Scientist: The target is Cupin 2, a conserved barrel domain protein, possibly just one domain of it: MEREEFTQILAREGFKEVVTVTREPDGFLDAHTHPFEAKALILRGELQIKTGSAEQTYQAGQVFHLFADEPHSETYGPEGVAYLVGRK

The starting binder is a nanobody: QVQLVETGGGLVQAGGSLRLSCAASGNISSIINMGWFRQAPGKQRELVAAISSSGSTNYADSVKGRFTISRDNTKGSVYLQMNSLKPEDTAVYYCAARVYDIEDGEQGYWGRGTQVTVSS

Computed backbone of the complex, before any changes:
């Protein structure tokens, strides 16, 4: 998915806070929550997200979703990851 | 797109049982996982239980041993068996589903919620 198409989806779905996130190579963020729903487009690199019941890996051009307060952990690929995220 | 409809909520005395059902319609073959969240008055919404398409489950610590999540992949239905209910379980219970769409990627959907009230 292209960045412009993704930003149109975020606007249509009411994701008003939009930021770019960058994470270091081979990094890890242990299980945590946040009070907002998130939808993100991977711009470069790789992100693995483990939720309590599922584990998914995302590459550039792929979109991930997290519910508000959903427990998850994050693992970043050998080149790190950059993604554009909408929050609501 | 997926629509979610919850049923089975109501009033029950402490120690009692309820079974919640959630029916999904639309593109149910693309559902990655389904689950139940709840929100009590004045509190944040919290995960209760989730189940993947392969049957892997996750439970909040507060409900382990009392609640059981199950699903029917062919119907796109998810169920929450709630036993040994406590007044602290009083909340609106929301069905949730995460789906994969080849054009839009992952998407989350919520039901409208069903009230569960546990009296002492």
């Amino acid at each position: 998915m292209e960045r412009e198409e993704f930003t149109q989806i975020l606007a249509r779905e009411g994701f008003k806070e939009v930021v770019t996130v960058t994470r270091e190579p081979d990094g890890f963020l242990d299980a945590h929550t946040h009070p907002f729903e998130a939808k993100a487009l991977i711009l470069r690199g790789e992100l693995q997200i483990k939720t309590g019941s599922a584990e998914q890996t995302y590459q550039a051009g792929q979109v991930f979703h997290l519910f508000a307060d959903e427990p998850h952990s994050e693992t970043y690929g050998p080149e790190g990851v950059a993604y554009l995220v909408g929050r609501k | 797109q997926v629509q979610l409809v919850e049923t089975g909520g109501g009033l029950v005395q402490a120690g009692g049982s309820l079974r919640l059902s959630c029916a999904a319609s639309g593109n149910i073959s693309s559902i990655i996982n389904m689950g139940w969240f709840r929100q009590a008055p004045g509190k944040q919404r919290e995960l209760v239980a989730a189940i993947s398409s392969s049957g892997s489950t996750n439970y909040a610590d507060s409900v382990k041993g009392r609640f059981t999540i199950s699903r029917d992949n062919t119907k796109g239905s998810v169920y929450l068996q709630m036993n040994s209910l406590k007044p602290e379980d009083t909340a609106v219970y929301y069905c949730a589903a995460r789906v994969y769409d080849i054009e839009d990627g992952e998407q989350g959907y919520w039901g409208r919620g069903t009230q569960v009230t546990v009296s002492s």

What does the site look like?

Colleague: It spans a helix, strands and loops. Target Phe67 lies against binder Phe37, Ala96, Arg98 and Trp110. The binder's CDR3 loop runs along target Val63 to His65 and reaches Lys39 and the helix at Ile9, while CDR1 and CDR2 meet target Ser53 and Gly52. Numbering is sequential along each chain and follows no antibody scheme. All structures and outcomes here are computed predictions, untested by experiment.

Scientist: With the starting binder as the baseline, what does Arg98→Ser in CDR3 do?

Colleague: It gives a predicted loss. Arginine hydrogen-bonds to the backbone and side chain of target His65, rests against Phe67 and forms a salt bridge with Glu70. The serine candidate has no reliable pose, plausibly because a short, neutral side chain cannot span those partners.

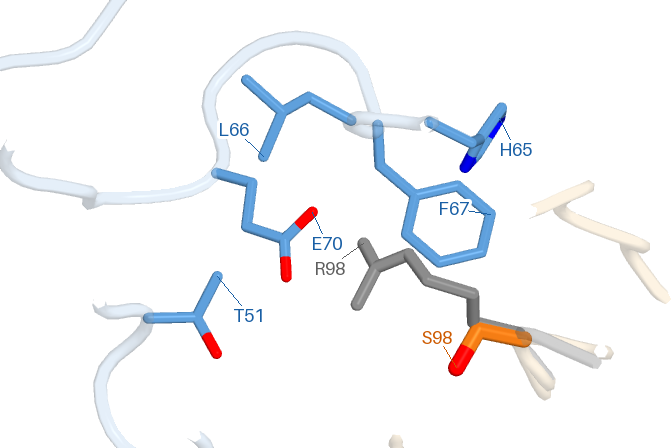
Arg98→Ser laid onto the baseline pose, with the old side chain gray, the new one orange and target residues, including His65, Phe67 and Glu70, blue. Each close-up shows one of several predicted models, with close polar atoms joined by dashes; the discussion ignores those that don't recur across predictions.

Scientist: What about Gly108→Ser, further along CDR3?

Colleague: Predicted affinity is lower. Glycine only grazes target His65 and Phe67, and the candidate cannot be placed with confidence. Such light contacts explain little, though the loop may need glycine's small size or backbone freedom.

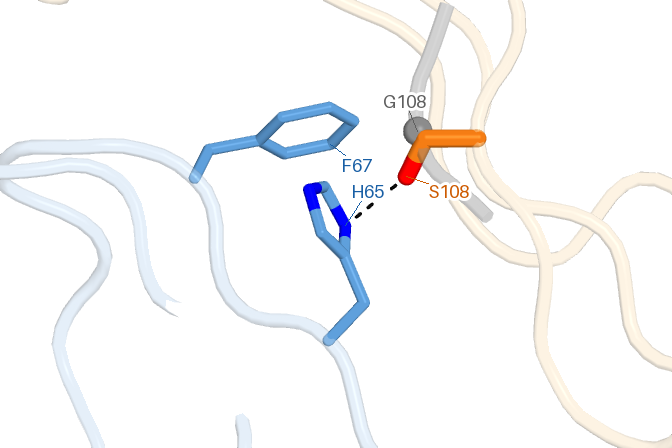
Gly108→Ser beside target His65 and Phe67.

Scientist: How does Asn33→Leu in CDR1 fare?

Colleague: It is predicted to be damaging. Asparagine hydrogen-bonds to target Ser53, which leucine's side chain cannot do. The new pose is uncertain, but leaving a polar partner unsatisfied is a possible cause.

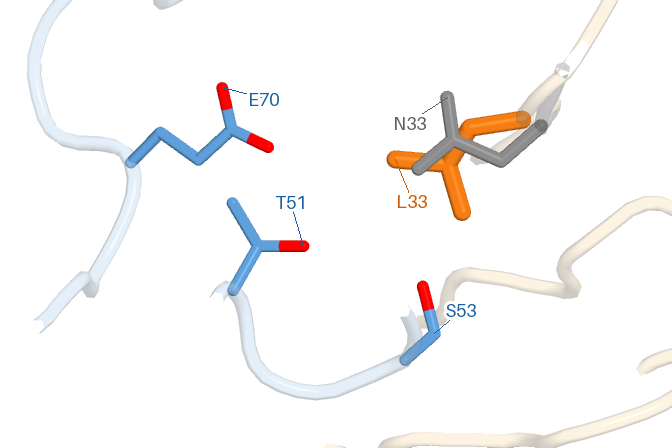
Asn33→Leu laid onto the baseline pose, near target Thr51, Ser53 and Glu70.

Scientist: And next door, Ile32→Val?

Colleague: The calculation disfavors it. Isoleucine just brushes target Gln56, and the smaller valine yields no dependable pose. That faint contact does not account for the result.

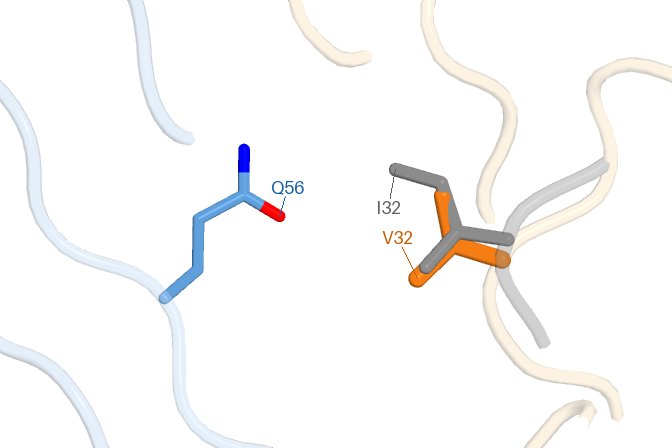
Ile32→Val with target Gln56.

Scientist: What happens with Ala96→Lys, at the base of CDR3?

Colleague: That candidate is expected to be a weaker binder. Alanine sits against target Phe67, whereas lysine leaves the placement unresolved. A long, charged side chain probably fits poorly beside that aromatic ring.

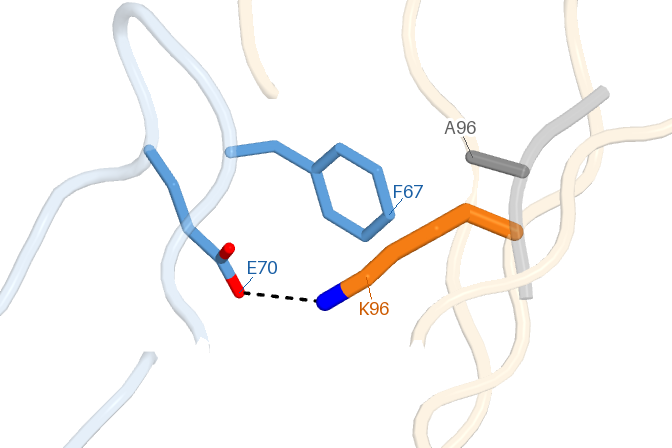
Ala96→Lys near target Phe67 and Glu70.

Scientist: What does Gln107→Leu in CDR3 bring?

Colleague: A predicted loss. Glutamine hydrogen-bonds to target Lys39, and leucine has no side-chain acceptor to offer that amine. This may be the cost, though there is no trustworthy new pose to inspect.

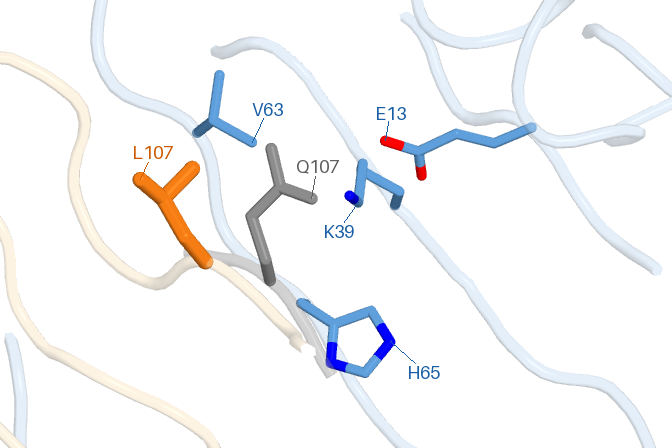
Gln107→Leu among target Glu13, Lys39, Val63 and His65.

Scientist: And Glu106→Met, just before it?

Colleague: Predicted affinity is lower. Glutamate lies against target Tyr58, Phe64 and His65 and hydrogen-bonds to Tyr58 and the His65 backbone, while its own backbone pairs with that of Val63. With methionine the pose is uncertain. Perhaps this flexible side chain gives up the polar bonds without offering anything in return.

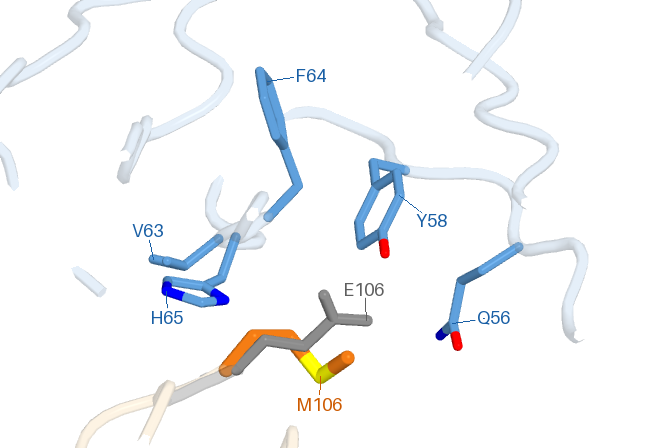
Glu106→Met with target Tyr58, Val63, Phe64 and His65.

Scientist: How does Arg98→Leu compare with the baseline?

Colleague: It is disfavored by the calculation, and no convincing pose emerges. Leucine could in principle cover target Phe67, but it cannot replace arginine's bonds to His65 and Glu70. Hydrophobic bulk alone seems insufficient here.

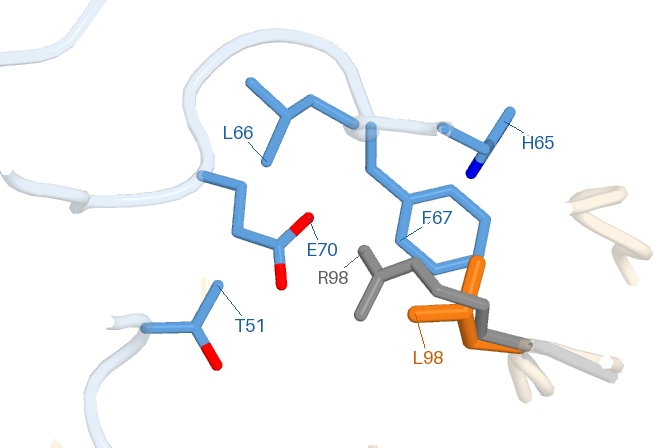
Arg98→Leu laid onto the baseline pose, by target His65, Phe67 and Glu70.

Scientist: What about Ala96→Leu?

Colleague: It is predicted to be damaging. Alanine's contact with target Phe67 gives way to an uncertain placement. Leucine is uncharged, so it may share a problem of size with lysine.

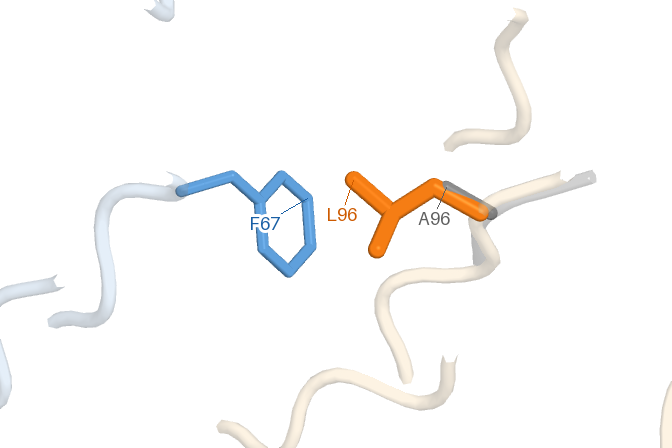
Ala96→Leu beside target Phe67.

Scientist: And Ala96→Val?

Colleague: That is a predicted gain, and it becomes the baseline. Valine keeps the contact with target Phe67. Elsewhere, binder Phe37 now meets target Asp69 and Glu70, and binder Arg45 forms a salt bridge with Asp69. Valine plausibly fills the space without the reach of leucine or lysine, letting the framework settle against this loop.

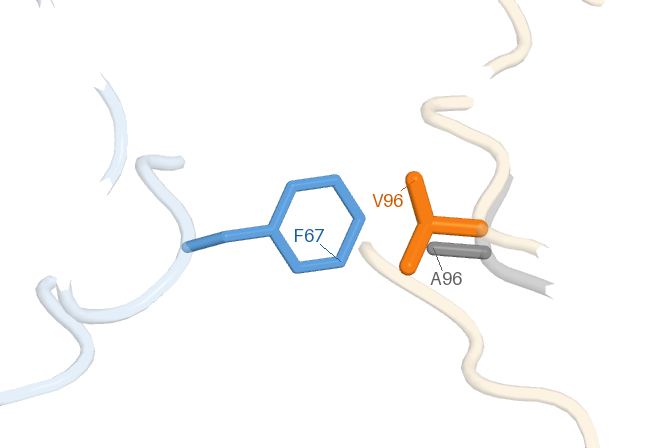
Ala96→Val beside target Phe67.

Scientist: On that baseline, what does Arg98→Asn do?

Colleague: It causes a large predicted loss, with no reliable pose. Asparagine can hydrogen-bond, but like serine and leucine it lacks arginine's length and charge. These are probably what allow one residue to engage target His65, Phe67 and Glu70 together.

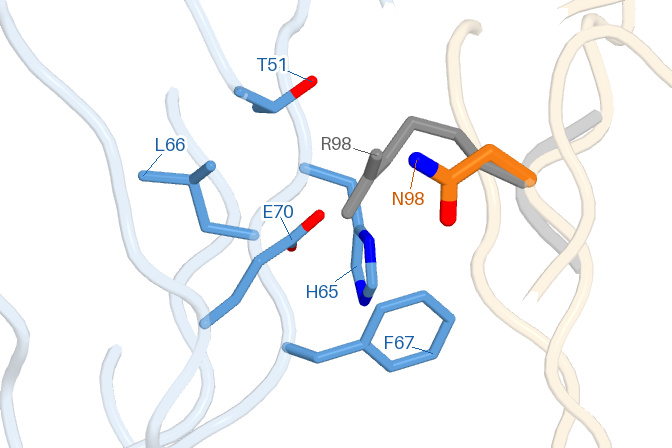
Arg98→Asn laid onto the baseline pose, by target His65, Phe67 and Glu70.

Scientist: How does Glu106→Pro turn out?

Colleague: It is predicted to be advantageous and is carried forward with Val96. Proline gives up glutamate's contacts with target Tyr58 and its hydrogen bond to the His65 backbone. It keeps the baseline's backbone hydrogen bond to target Lys39, stays against Phe64 and His65, and adds packing with Val63. Unlike methionine, its ring restricts the backbone, which may hold CDR3 in a suitable shape and repay the lost bonds.

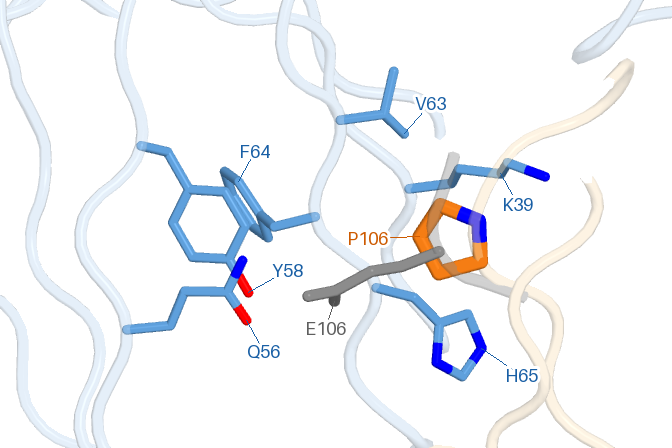
Glu106→Pro with target Lys39, Tyr58, Val63, Phe64 and His65.

Scientist: What about the adjacent change, Gly105→Ile?

Colleague: This candidate is expected to be a stronger binder and takes over as the baseline. Glycine scarcely reaches target Met1 and Lys39, whereas isoleucine nestles against Met1, Ile9 and Val63. Covering that hydrophobic patch probably helps, but polar contacts shift too. Target Arg12 switches its salt bridge from binder Asp104 to Glu103, and target Lys39 trades a hydrogen bond with the Asp104 backbone for one with binder Gln107. Asp104 also escapes the nearby like charge of target Glu13.

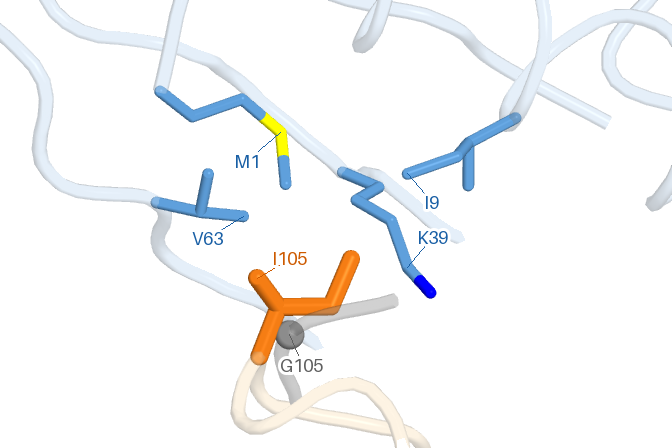
Gly105→Ile among target Met1, Ile9, Lys39 and Val63.

Scientist: In CDR2, what does Ala50→Gln do?

Colleague: Predicted affinity is much lower. Alanine makes only glancing contact with target Ser53, and the glutamine candidate cannot be positioned reliably. Crowding is possible, but the contacts do not establish it.

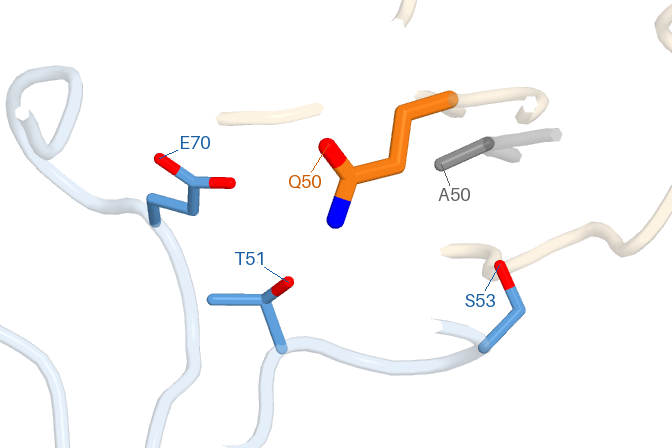
Ala50→Gln near target Thr51, Ser53 and Glu70.

Scientist: And Ile105→Phe in CDR3?

Colleague: The calculation strongly disfavors it. Phenylalanine retains isoleucine's contacts with target Met1, Ile9 and Val63 and adds Phe6 and Lys39. However, binder Glu103 loses its salt bridge with target Arg12, and binder Gln44 loses a hydrogen bond to target Asp69. The larger ring may displace the binder, so that extra local packing comes at a cost elsewhere.

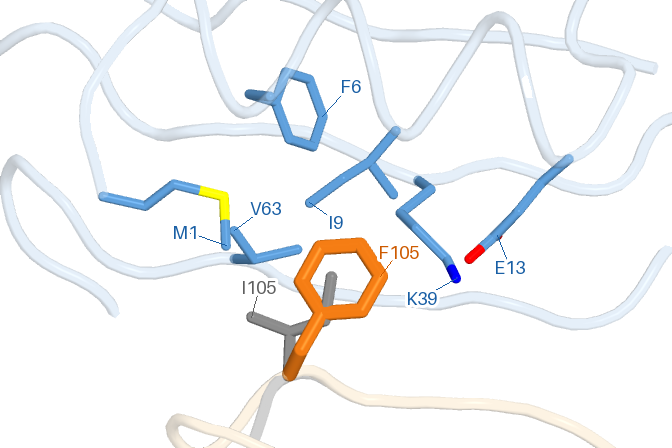
Ile105→Phe among target Met1, Phe6, Ile9, Lys39 and Val63.

Scientist: What comes of Glu103→Val in the same loop?

Colleague: A large predicted loss. Glutamate pairs with Arg12 on the target helix, while valine has no charge and leaves the pose in doubt. Together with the phenylalanine candidate, this suggests that the salt bridge matters.

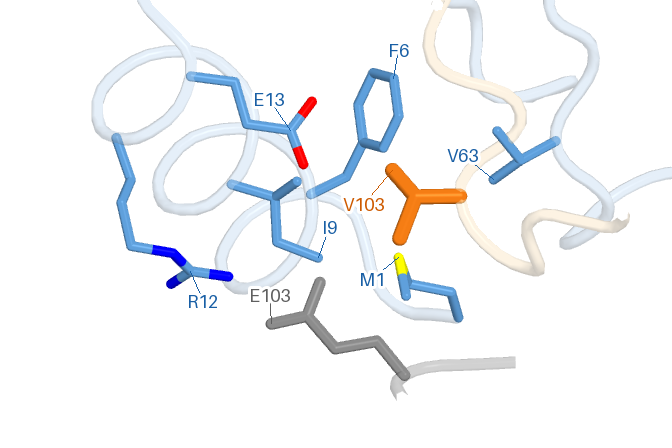
Glu103→Val laid onto the baseline pose, near target Ile9, Arg12 and Glu13.

Scientist: How about Ala97→Phe, near the start of CDR3?

Colleague: Predicted affinity is higher, so the change joins the baseline. Both residues merely skim target Phe67. Elsewhere, binder Asn58 loses its packing with target Ser53, and binder Ile105 with target Val63. The contacts do not explain the gain, though an effect on the loop's own shape is conceivable.

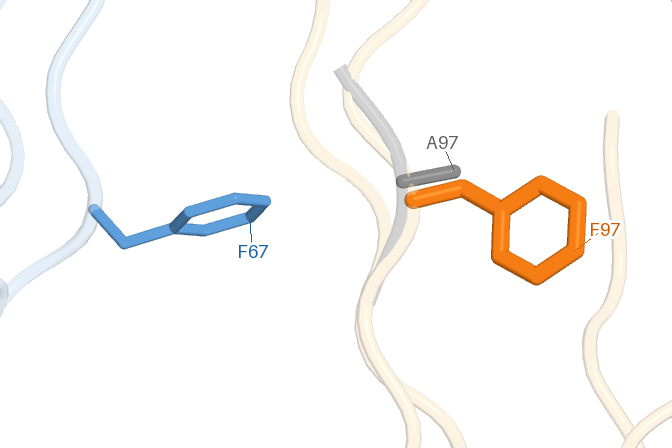
Ala97→Phe with target Phe67.

Scientist: What does Gln107→Arg do?

Colleague: It is predicted to be tolerated, with essentially no difference, and the baseline keeps glutamine. Glutamine here hydrogen-bonds to target Glu13 and Lys39, whereas arginine rests against Glu13 without a salt bridge. Binder Asn58 regains target Ser53, and binder Ile105 regains Val63 while losing Lys39. These exchanges may roughly cancel.

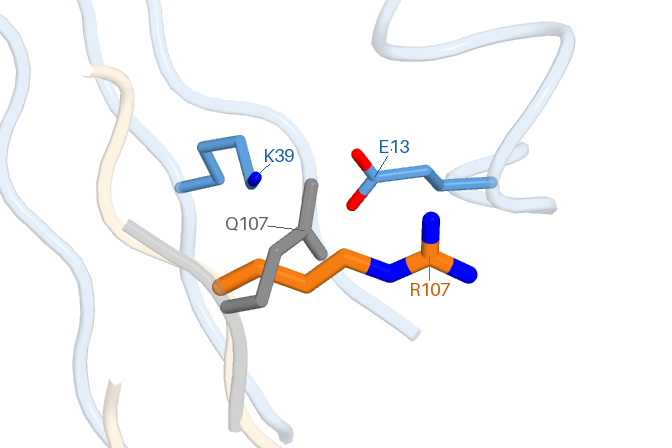
Gln107→Arg beside target Glu13 and Lys39.

Scientist: Which design comes out best overall?

Colleague: The one combining Ala96→Val, Ala97→Phe, Gly105→Ile and Glu106→Pro. It is expected to be a much stronger binder than the start, and its interface is predicted with confidence.

Its sequence is: QVQLVETGGGLVQAGGSLRLSCAASGNISSIINMGWFRQAPGKQRELVAAISSSGSTNYADSVKGRFTISRDNTKGSVYLQMNSLKPEDTAVYYCVFRVYDIEDIPQGYWGRGTQVTVSS

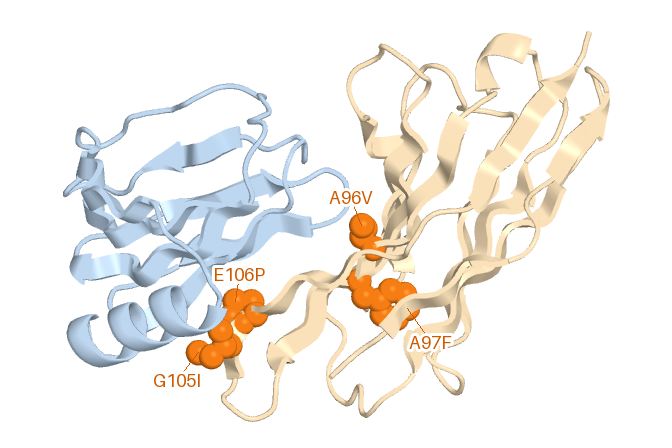
The whole final complex, with the target pale blue, the binder pale orange and the side chains that differ from the start as orange spheres.

Scientist: So what does this target want from a binder?

Colleague: The predictions favor a snug hydrophobic surround for target Phe67, made from binder Phe37, Trp110 and a compact valine at 96. Beside it they favor arginine at 98, long and positive enough to link target His65, Phe67 and Glu70, with binder Arg45 pairing with target Asp69.

Along CDR3, they favor proline at 106 against the target strand, isoleucine at 105 over target Met1 and Ile9, and glutamate at 103 facing target Arg12. Position 107 appears to suit a polar residue, either glutamine or arginine. Phenylalanine at 97 is favored for reasons that remain unclear.

They argue against shorter, neutral replacements for binder Arg98, longer side chains at 96, phenylalanine at 105 and glutamine at 50. They also favor leaving Ile32 and Gly108 alone, and avoiding hydrophobic replacements for the polar residues at 33, 103 and 107.